A proline at the very beginning of the chain, known as the catalytic residue of bacterial 4-oxalocrotonate tautomerase, marks one end of the site on this target.

Target sequence: MPTIHFYCPELDEEQKQEAIEGLTEVGSEVTGIDEDNFVVYLEERTPDMVGVGGQKLSDMLAAQEEQD

Starting minibinder, 93 residues: SLRDIIIIARIILRALRDAAEDGDVEIEEGDARLRFKDGEIDISYRDSTASFKADGNRARVLFPFDNQLIVLFIHRQPDDIHIYLSMEPVRNQ

Here is the predicted structure of the unmutated complex.
């Protein structure tokens, strides 16, 4: 089963639909596999769920805003 | 934008599909340009460029775009494909 995992920030409802439709179409086009066989997982990650260099991204962004 | 990310993914996936077929080829489509030379794939989209190589059934592509790093990982099988696409924060601001 062809699968696409999209790790992304939070998306609104229109963006979610756009991502699912667009990625399904691209995957189908380049593989020749029918769109009906594609599964797309939107893996939304808020900054508090992402670590960079062992530090939470939300903490990094908050510190950046204070310095700027 | 999300639209640009999807376009970039399409260009990369097309490039990986086509890399096994021909030698030196240059293709232009809208804001995108694709070049195959010496087993290396060069992709540009607007102001951003990246180069990568396909490695059998796997490819990992890093494409800097709009202060983000677009990471695409592909694992192909004879009748299946797994695609992981990520929008990663830029560590080197």
């Amino acid at each position: 089963m062809p699968t696409i995992h999209f790790y992304c920030p939070e998306l609104d409802e229109e963006q979610k639909q756009e991502a699912i439709e667009g990625l399904t179409e691209v995957g189908s086009e380049v593989t020749g596999i029918d769109e009906d066989n594609f599964v797309v997982y939107l893996e939304e990650r808020t900054p508090d769920m992402v670590g960079v260099g062992g530090q939470k991204l939300s903490d990094m962004l908050a510190a950046q805003e204070e310095q700027d | 934008s999300l639209r640009d990310i999807i376009i970039i993914a399409r260009i990369i996936l097309r490039a990986l599909r086509d890399a096994a077929e021909d030698g030196d080829v240059e293709i232009e489509e809208g804001d995108a340009r694709l070049r195959f030379k010496d087993g290396e794939i060069d992709i540009s989209y607007r102001d951003s460029t990246a180069s990568f190589k396909a490695d059998g059934n796997r490819a990992r592509v890093l494409f800097p775009f709009d202060n983000q790093l677009i990471v695409l990982f592909i694992h192909r099988q004879p009748d299946d494909i797994h695609i992981y696409l990520s929008m990663e924060p830029v560590r080197n601001q």

The binder's seventh strand pairs with the target's first, from Thr3 to Tyr7, while its first helix lies along the target helix from Gln15 to Val30. All structures and binding outcomes here are computed, not measured. Mutations always refer to the binder, and each step starts from the working design, the best so far.

## Step 1: The pairing strand

I83L+L85N changes two strand residues that pack against target Ile4 and Phe6, respectively. If it is applied, predicted binding goes down. Leu83 slides along to target Phe6, and Asn85 keeps a backbone bond to target Tyr7 but not His5. A polar amide probably suits this greasy surface poorly.

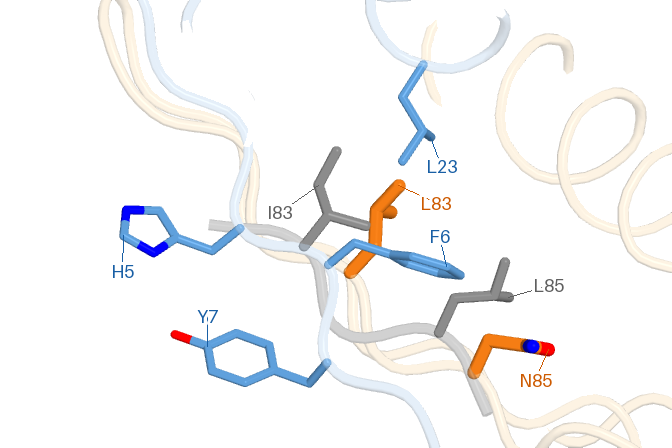
I83L+L85N near target His5, Phe6 and Tyr7, with old side chains gray, new ones orange and target residues blue. Dashes in these pictures mark polar contacts in a single prediction; the discussion ignores those that don't recur across predictions.

## Step 2: Helix tip and strand

L2K+D79E+I83Y replaces Leu2, nestled among target Phe6, Gln15, Glu18 and Ala19; Asp79, without steady contacts; and Ile83, on target Ile4. It is expected to lower affinity sharply. No reliable pose emerges; buried charge or tyrosine's bulk could be responsible.

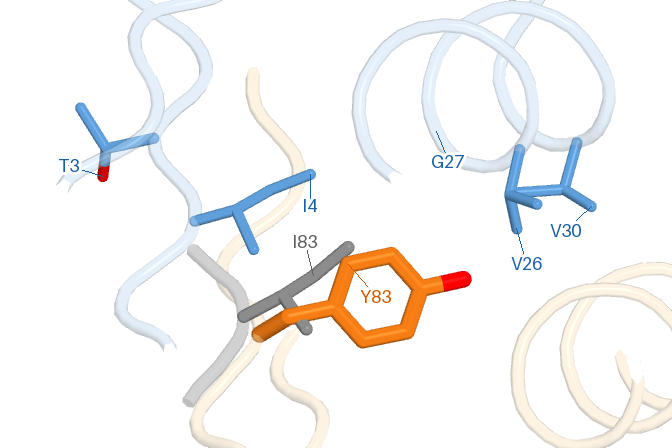
I83Y laid onto the earlier pose, near target Ile4, Val26 and Val30.

## Step 3: Along the helix

I5L+R17M alters Ile5, which has no steady partner, and Arg17, which touches target Val30 and hydrogen-bonds to the target's Glu29 backbone. Afterwards, the modelled binder holds on about as tightly as the working design. Met17 keeps only the packing, so the hydrogen bond looks dispensable.

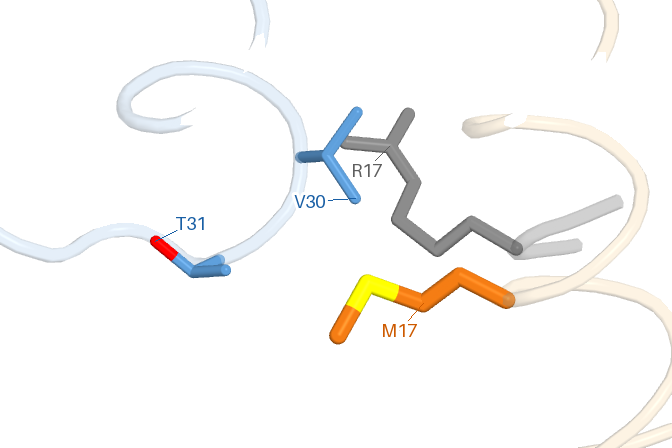
R17M beside target Val30 and Thr31.

## Step 4: Both strand faces

I81L+Y84R changes Ile81, against target Thr31, and Tyr84, against target His5 and Tyr7. The predicted consequence is weakened binding. Leu81 keeps its backbone pairing but leaves target Thr31, and Arg84 retains only target Tyr7. Thinner packing is a plausible cause.

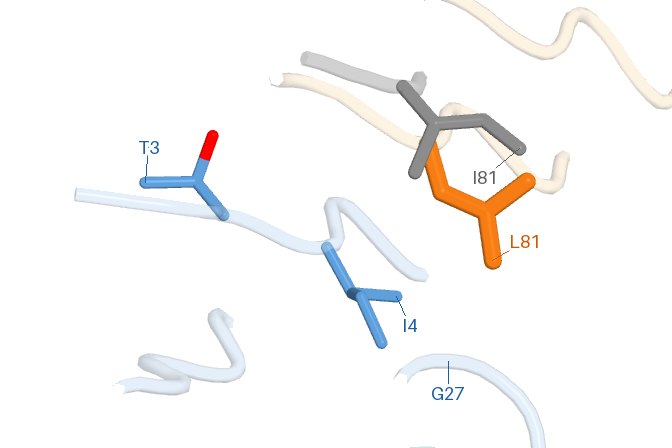
I81L beside target Thr3, Ile4 and Gly27.

## Step 5: Arginines to lysines

The change is R3K+R17K, where Arg3 grazes target Glu18 and Arg17 meets target Glu29 and Val30. The computed hold is looser. The pose shifts, with Lys3 engaging target Glu18 and Lys17 losing the hydrogen bond. Met17 lost that bond too, so its loss is an unconvincing explanation.

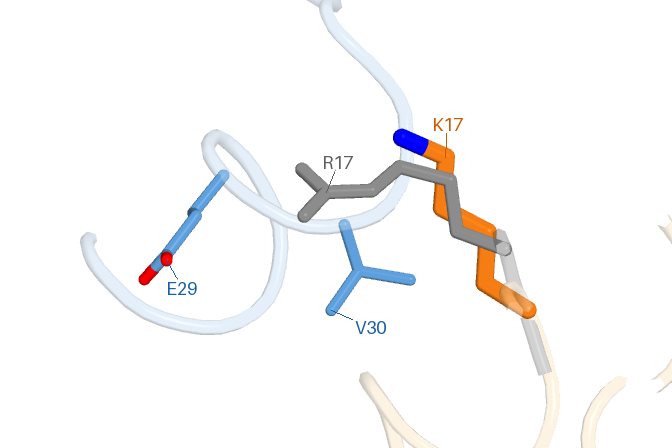
R17K beside target Glu29 and Val30.

## Step 6: The strand's ends

D80M+S86V+M87F replaces Asp80, on target Met1; Ser86, brushing target Tyr7; and Met87, on target Phe6 and Pro9. The predicted effect on binding, against the working design, is a reduction. Met80 leaves target Met1, and although Val86 gains packing, binder positions 81 and 87 lose their backbone bonds. The pairing seems to fray at both ends.

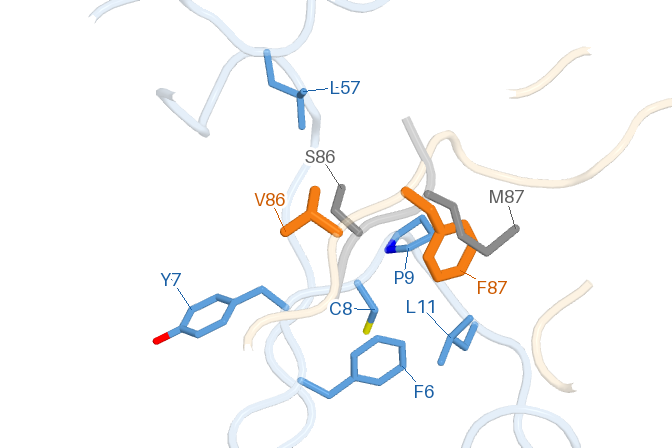
S86V+M87F among target Phe6, Tyr7, Pro9 and Leu57.

## Step 7: Two valines and a glutamate

L2V+R10E+I83V changes Leu2, in its niche by target Phe6; Arg10, on target Val26; and Ile83, on target Ile4. If it is applied, predicted binding stays flat. Val2 trades target Phe6 for Leu11, Val83 keeps its contacts, and Glu10 still packs, though near target Glu29's like charge. Smaller aliphatic residues appear tolerable at binder positions 2 and 83.

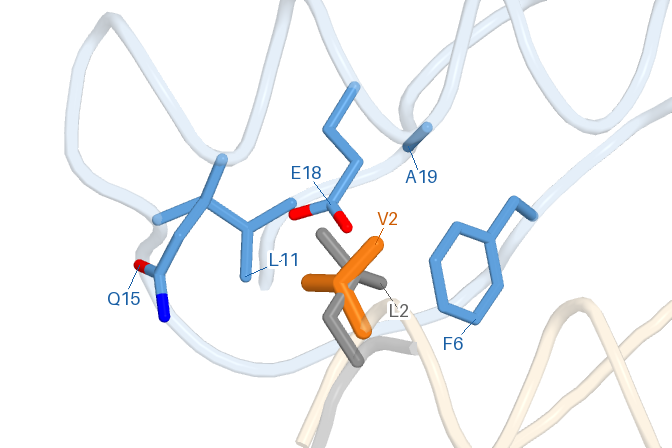
L2V among target Phe6, Leu11, Gln15, Glu18 and Ala19.

## Step 8: Facing target Tyr7

Y84L+S86A replaces Tyr84, on target His5 and Tyr7, and Ser86, just reaching that same tyrosine. It is expected to raise affinity, and this becomes the working design. Leu84 packs against target Tyr7 and Val50, while Ala86 grazes target Leu57, perhaps a better match for this hydrophobic patch. The strand also slips register: binder Asp79 now pairs with target Thr3, and binder Ile81 and Ile83 sit on target Ile4 and Phe6.

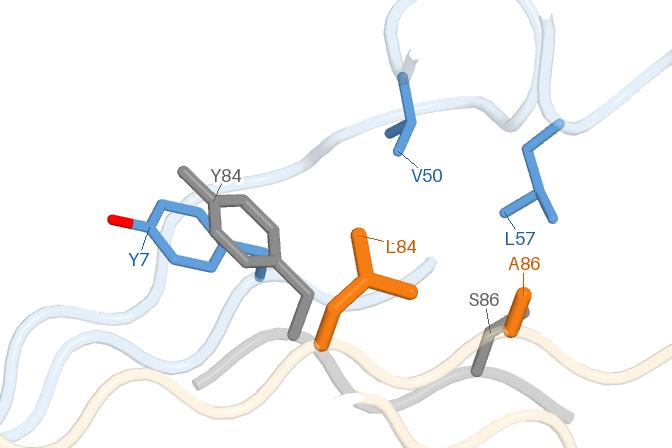
Y84L+S86A beside target Tyr7, Val50 and Leu57.

## Step 9: Two rings and a lysine

L13Y+I83F+R91K changes Leu13, on target Val30; Ile83, on target Phe6; and Arg91, salt-bridged to target Glu65. Afterwards, the binder is predicted to hold on far more loosely than the working design. Its placement becomes uncertain. Both aromatics tried at position 83 accompany this result, suggesting crowding, though neither is tested alone.

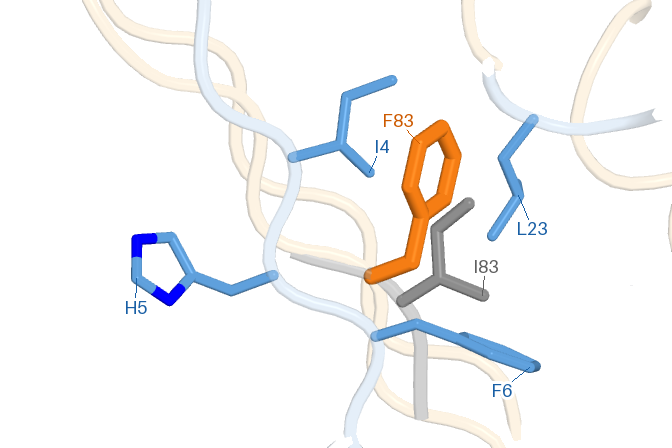
I83F with target Ile4, Phe6 and Leu23.

## Step 10: A histidine and an isomer

D79H+L84I alters Asp79, bonded to target Thr3, and Leu84, on target Tyr7 and Val50. The computed consequence is weaker binding. Ile84 keeps the same partners, while His79 retains the backbone pairing but loses an additional hydrogen bond. That loss or isoleucine's different branching may matter.

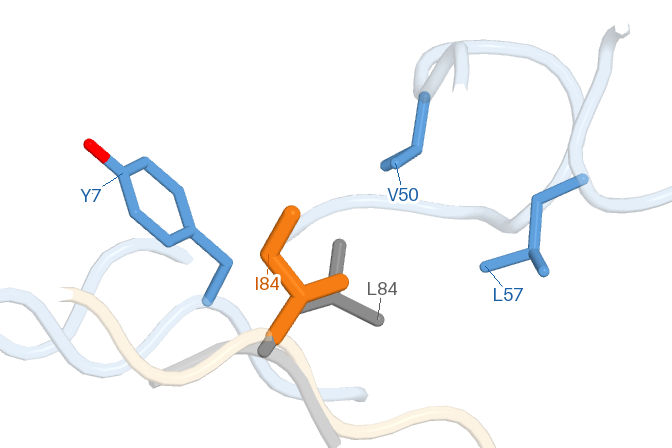
L84I beside target Tyr7, Val50 and Leu57.

## Step 11: Mid-helix and sheet

The change is R10F+L62V+E88D. Arg10 lies on target Val26 and salt-bridges target Glu29, while binder Leu62 and Glu88 touch target Gln64 and Leu61. The predicted hold is much looser. Phe10 settles among target Leu23, Val26, Gly27 and Val30, but the salt bridge goes, binder Leu13 loses its contact, and both shortened residues pack less. The ring may disturb how the helices meet.

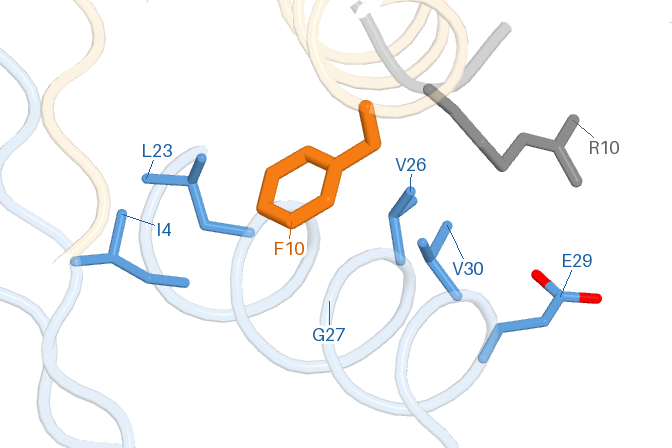
R10F among target Leu23, Val26, Glu29 and Val30.

## Step 12: Two aliphatic positions

L13K+I81A replaces Leu13, on target Val30, and Ile81, on target Ile4. The modelled effect on binding is a large reduction. No pose can be trusted, but charging one hydrophobic contact and truncating another probably undermines this end of the interface.

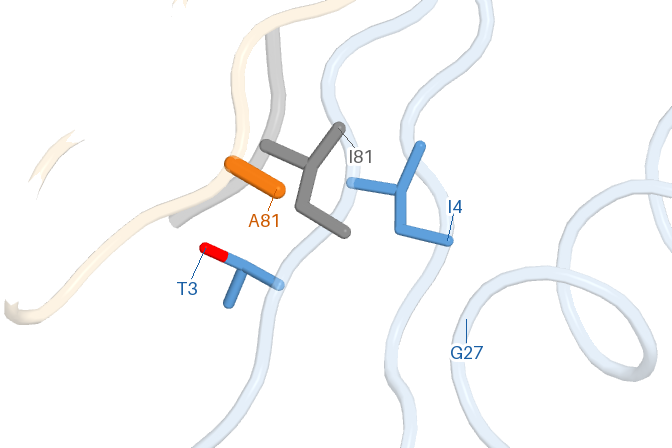
I81A laid onto the earlier pose, near target Thr3, Ile4 and Gly27.

## Step 13: Conservative exchanges

D24E+I81L+I83V changes Asp24, in a loop without steady target contact, and the isoleucines on target Ile4 and Phe6. If it is applied, computed binding stays level. Leu81 and Val83 preserve both pairing and packing, which likely explains the tolerance.

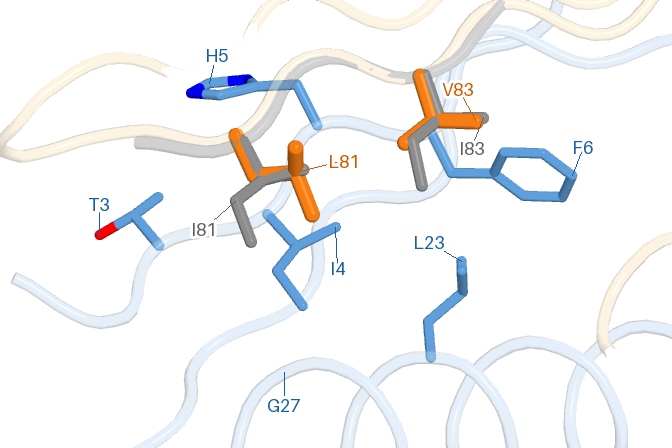
I81L+I83V along target Thr3, Ile4, His5 and Phe6.

## Step 14: Within the sheet

F36V+I83V+L84R replaces Phe36, which has no steady target partner; Ile83, on target Phe6; and Leu84, on target Tyr7 and Val50. It is expected to raise affinity, and all three mutations carry forward. The original register returns, with Val83 on target Ile4. Binder Ile5 gains target Phe6, and binder Asp80 bonds to the target's Met1 backbone. Arg84 only skims the target and Val36 stays clear, so the benefit may come from the overall reseating.

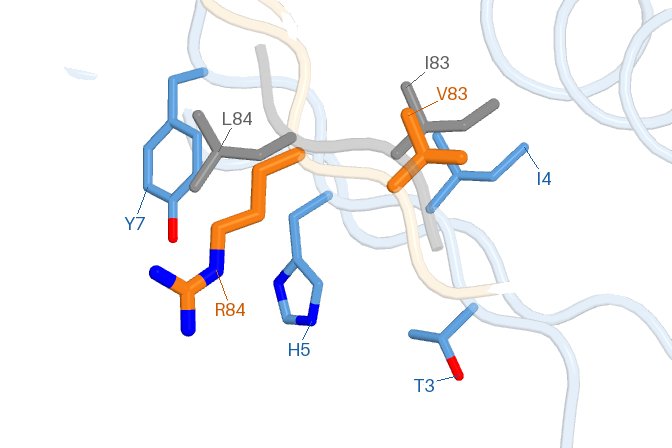
I83V+L84R along target Thr3, Ile4, His5 and Tyr7.

## Step 15: Around target Phe6

L2Q+R14Y+L85Y changes Leu2 and Leu85, which both contact target Phe6, and Arg14, on target Val30. Afterwards, the predicted grip is far looser than the working design's. No dependable pose remains. A polar group and a bulky ring plausibly spoil the packing around that phenylalanine.

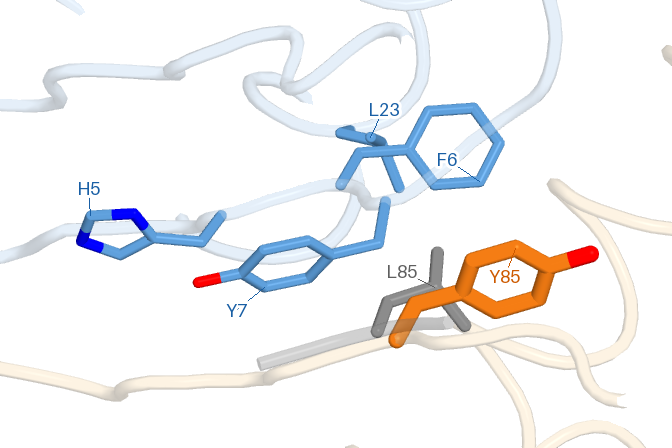
L85Y laid onto the earlier pose, near target Phe6 and Leu23.

## Step 16: Three arginines

R14Q+R17A+R91F replaces Arg14 and Arg17, both on target Val30, and loop residue Arg91, on target Val52. The predicted consequence is preserved binding. Gln14 and Ala17 scarcely reach the target, while Phe91 spreads over target Val52, Leu57 and Met60. Gains and losses may cancel.

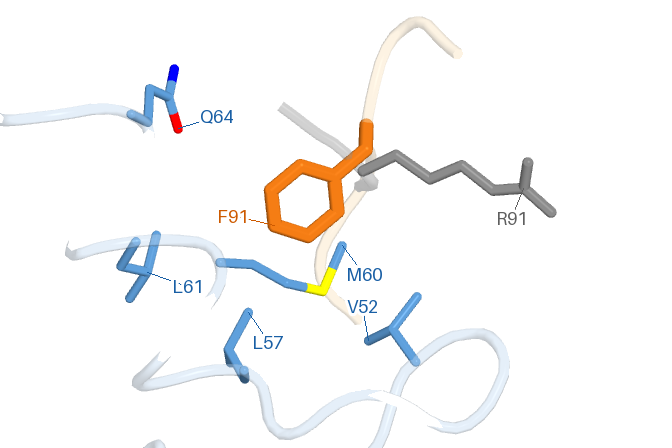
R91F among target Val52, Leu57 and Met60.

## Step 17: Helix and strand together

The change is R17V+I81M+R84N. Arg17 rests on target Val30, Ile81 sits among target Pro2, Thr31 and Phe38, and Arg84 skims target His5 and Tyr7. The modelled hold is looser. Val17 keeps its partner, Met81 trades target Pro2 for Gly27, and Asn84 packs against target Tyr7. These contacts offer no clear explanation.

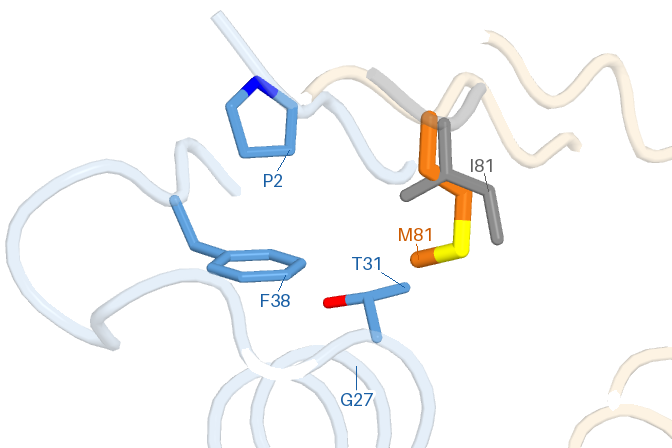
I81M among target Pro2, Gly27, Thr31 and Phe38.

## Step 18: Size and charge

A9Y+R14N+D80R alters Ala9, grazing target Leu23 and Val26; Arg14, on target Val30; and Asp80, bonded to target Met1. The predicted effect on binding is a steep reduction. Tyr9 packs more fully, but Asn14 withdraws, Arg80 loses the hydrogen bond, and binder Ile5, Ile6 and Ile81 shed contacts. The tyrosine may wedge the helices apart.

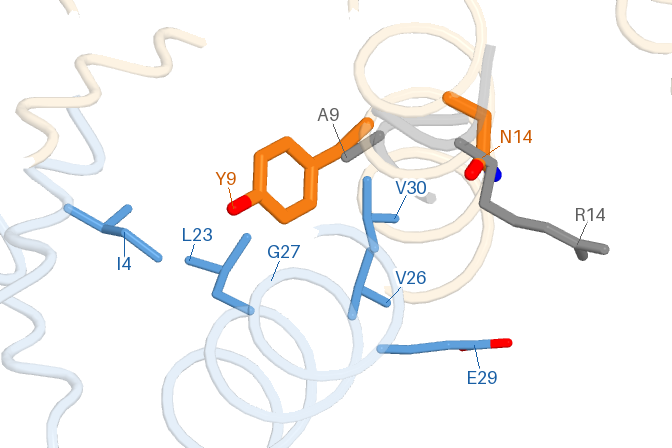
A9Y+R14N facing target Leu23, Val26 and Val30.

## Step 19: Sixth and seventh strands

Q68Y+L72M+E88I changes three residues with no steady target contact in the working design. If it is applied, predicted binding goes up greatly, and the mutations are kept. Ile88 packs against target Leu57, and binder Pro89 and Val90 gain contacts with target Pro9 and Gln64. A hydrophobic residue probably anchors the strand's end better than glutamate, though Tyr68 and Met72, still off the interface, could help indirectly.

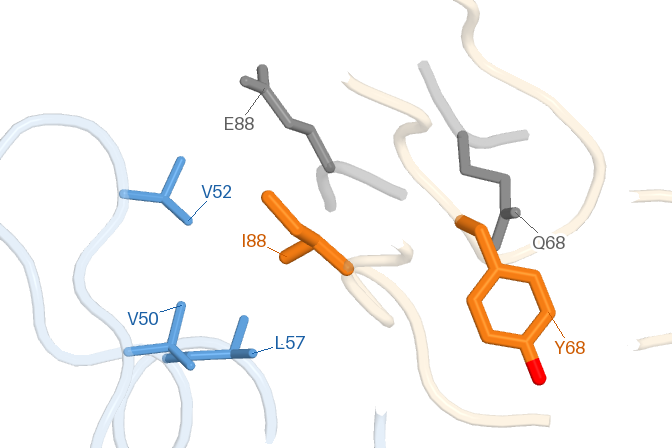
Q68Y+E88I with target Val50, Val52 and Leu57.

## What the target wants

The best design comes from step 19. It carries F36V+Q68Y+L72M+I83V+Y84R+S86A+E88I and is predicted to bind far better than the start.

Final sequence: SLRDIIIIARIILRALRDAAEDGDVEIEEGDARLRVKDGEIDISYRDSTASFKADGNRARVLFPFDNYLIVMFIHRQPDDIHVRLAMIPVRNQ

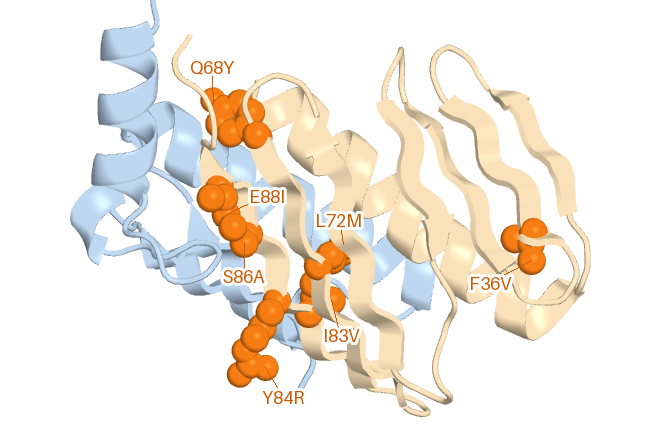
The final complex, with the target pale blue, the binder pale orange and side chains that differ from the start as orange spheres.

The predictions favor a binder strand paired with target Thr3, His5 and Tyr7, presenting medium-sized hydrophobic side chains. Binder Ile81 meets target Pro2, Thr31 and Phe38; binder Val83 covers target Ile4; and binder Leu85 and Met87 enclose target Phe6. They also favor securing both ends, with binder Asp80 bonding to target Met1 and binder Ile88 on target Leu57. Position 84 seems to depend on context, since leucine and arginine each appear in a predicted improvement.

On the binder helix, the predictions favor aliphatic residues at positions 2, 5, 6 and 13 and a small one at 9. Binder Arg10 and Arg14 form salt bridges with target Glu29, but they appear replaceable, as does binder Arg17.

Because every step combines mutations, the cautions are inferences. The predictions disfavor aromatic rings at binder positions 9, 10, 13, 83, 85 and 87, polar or charged residues at 2, 13 and 85, truncation at 81, and loss of the aspartate at 80.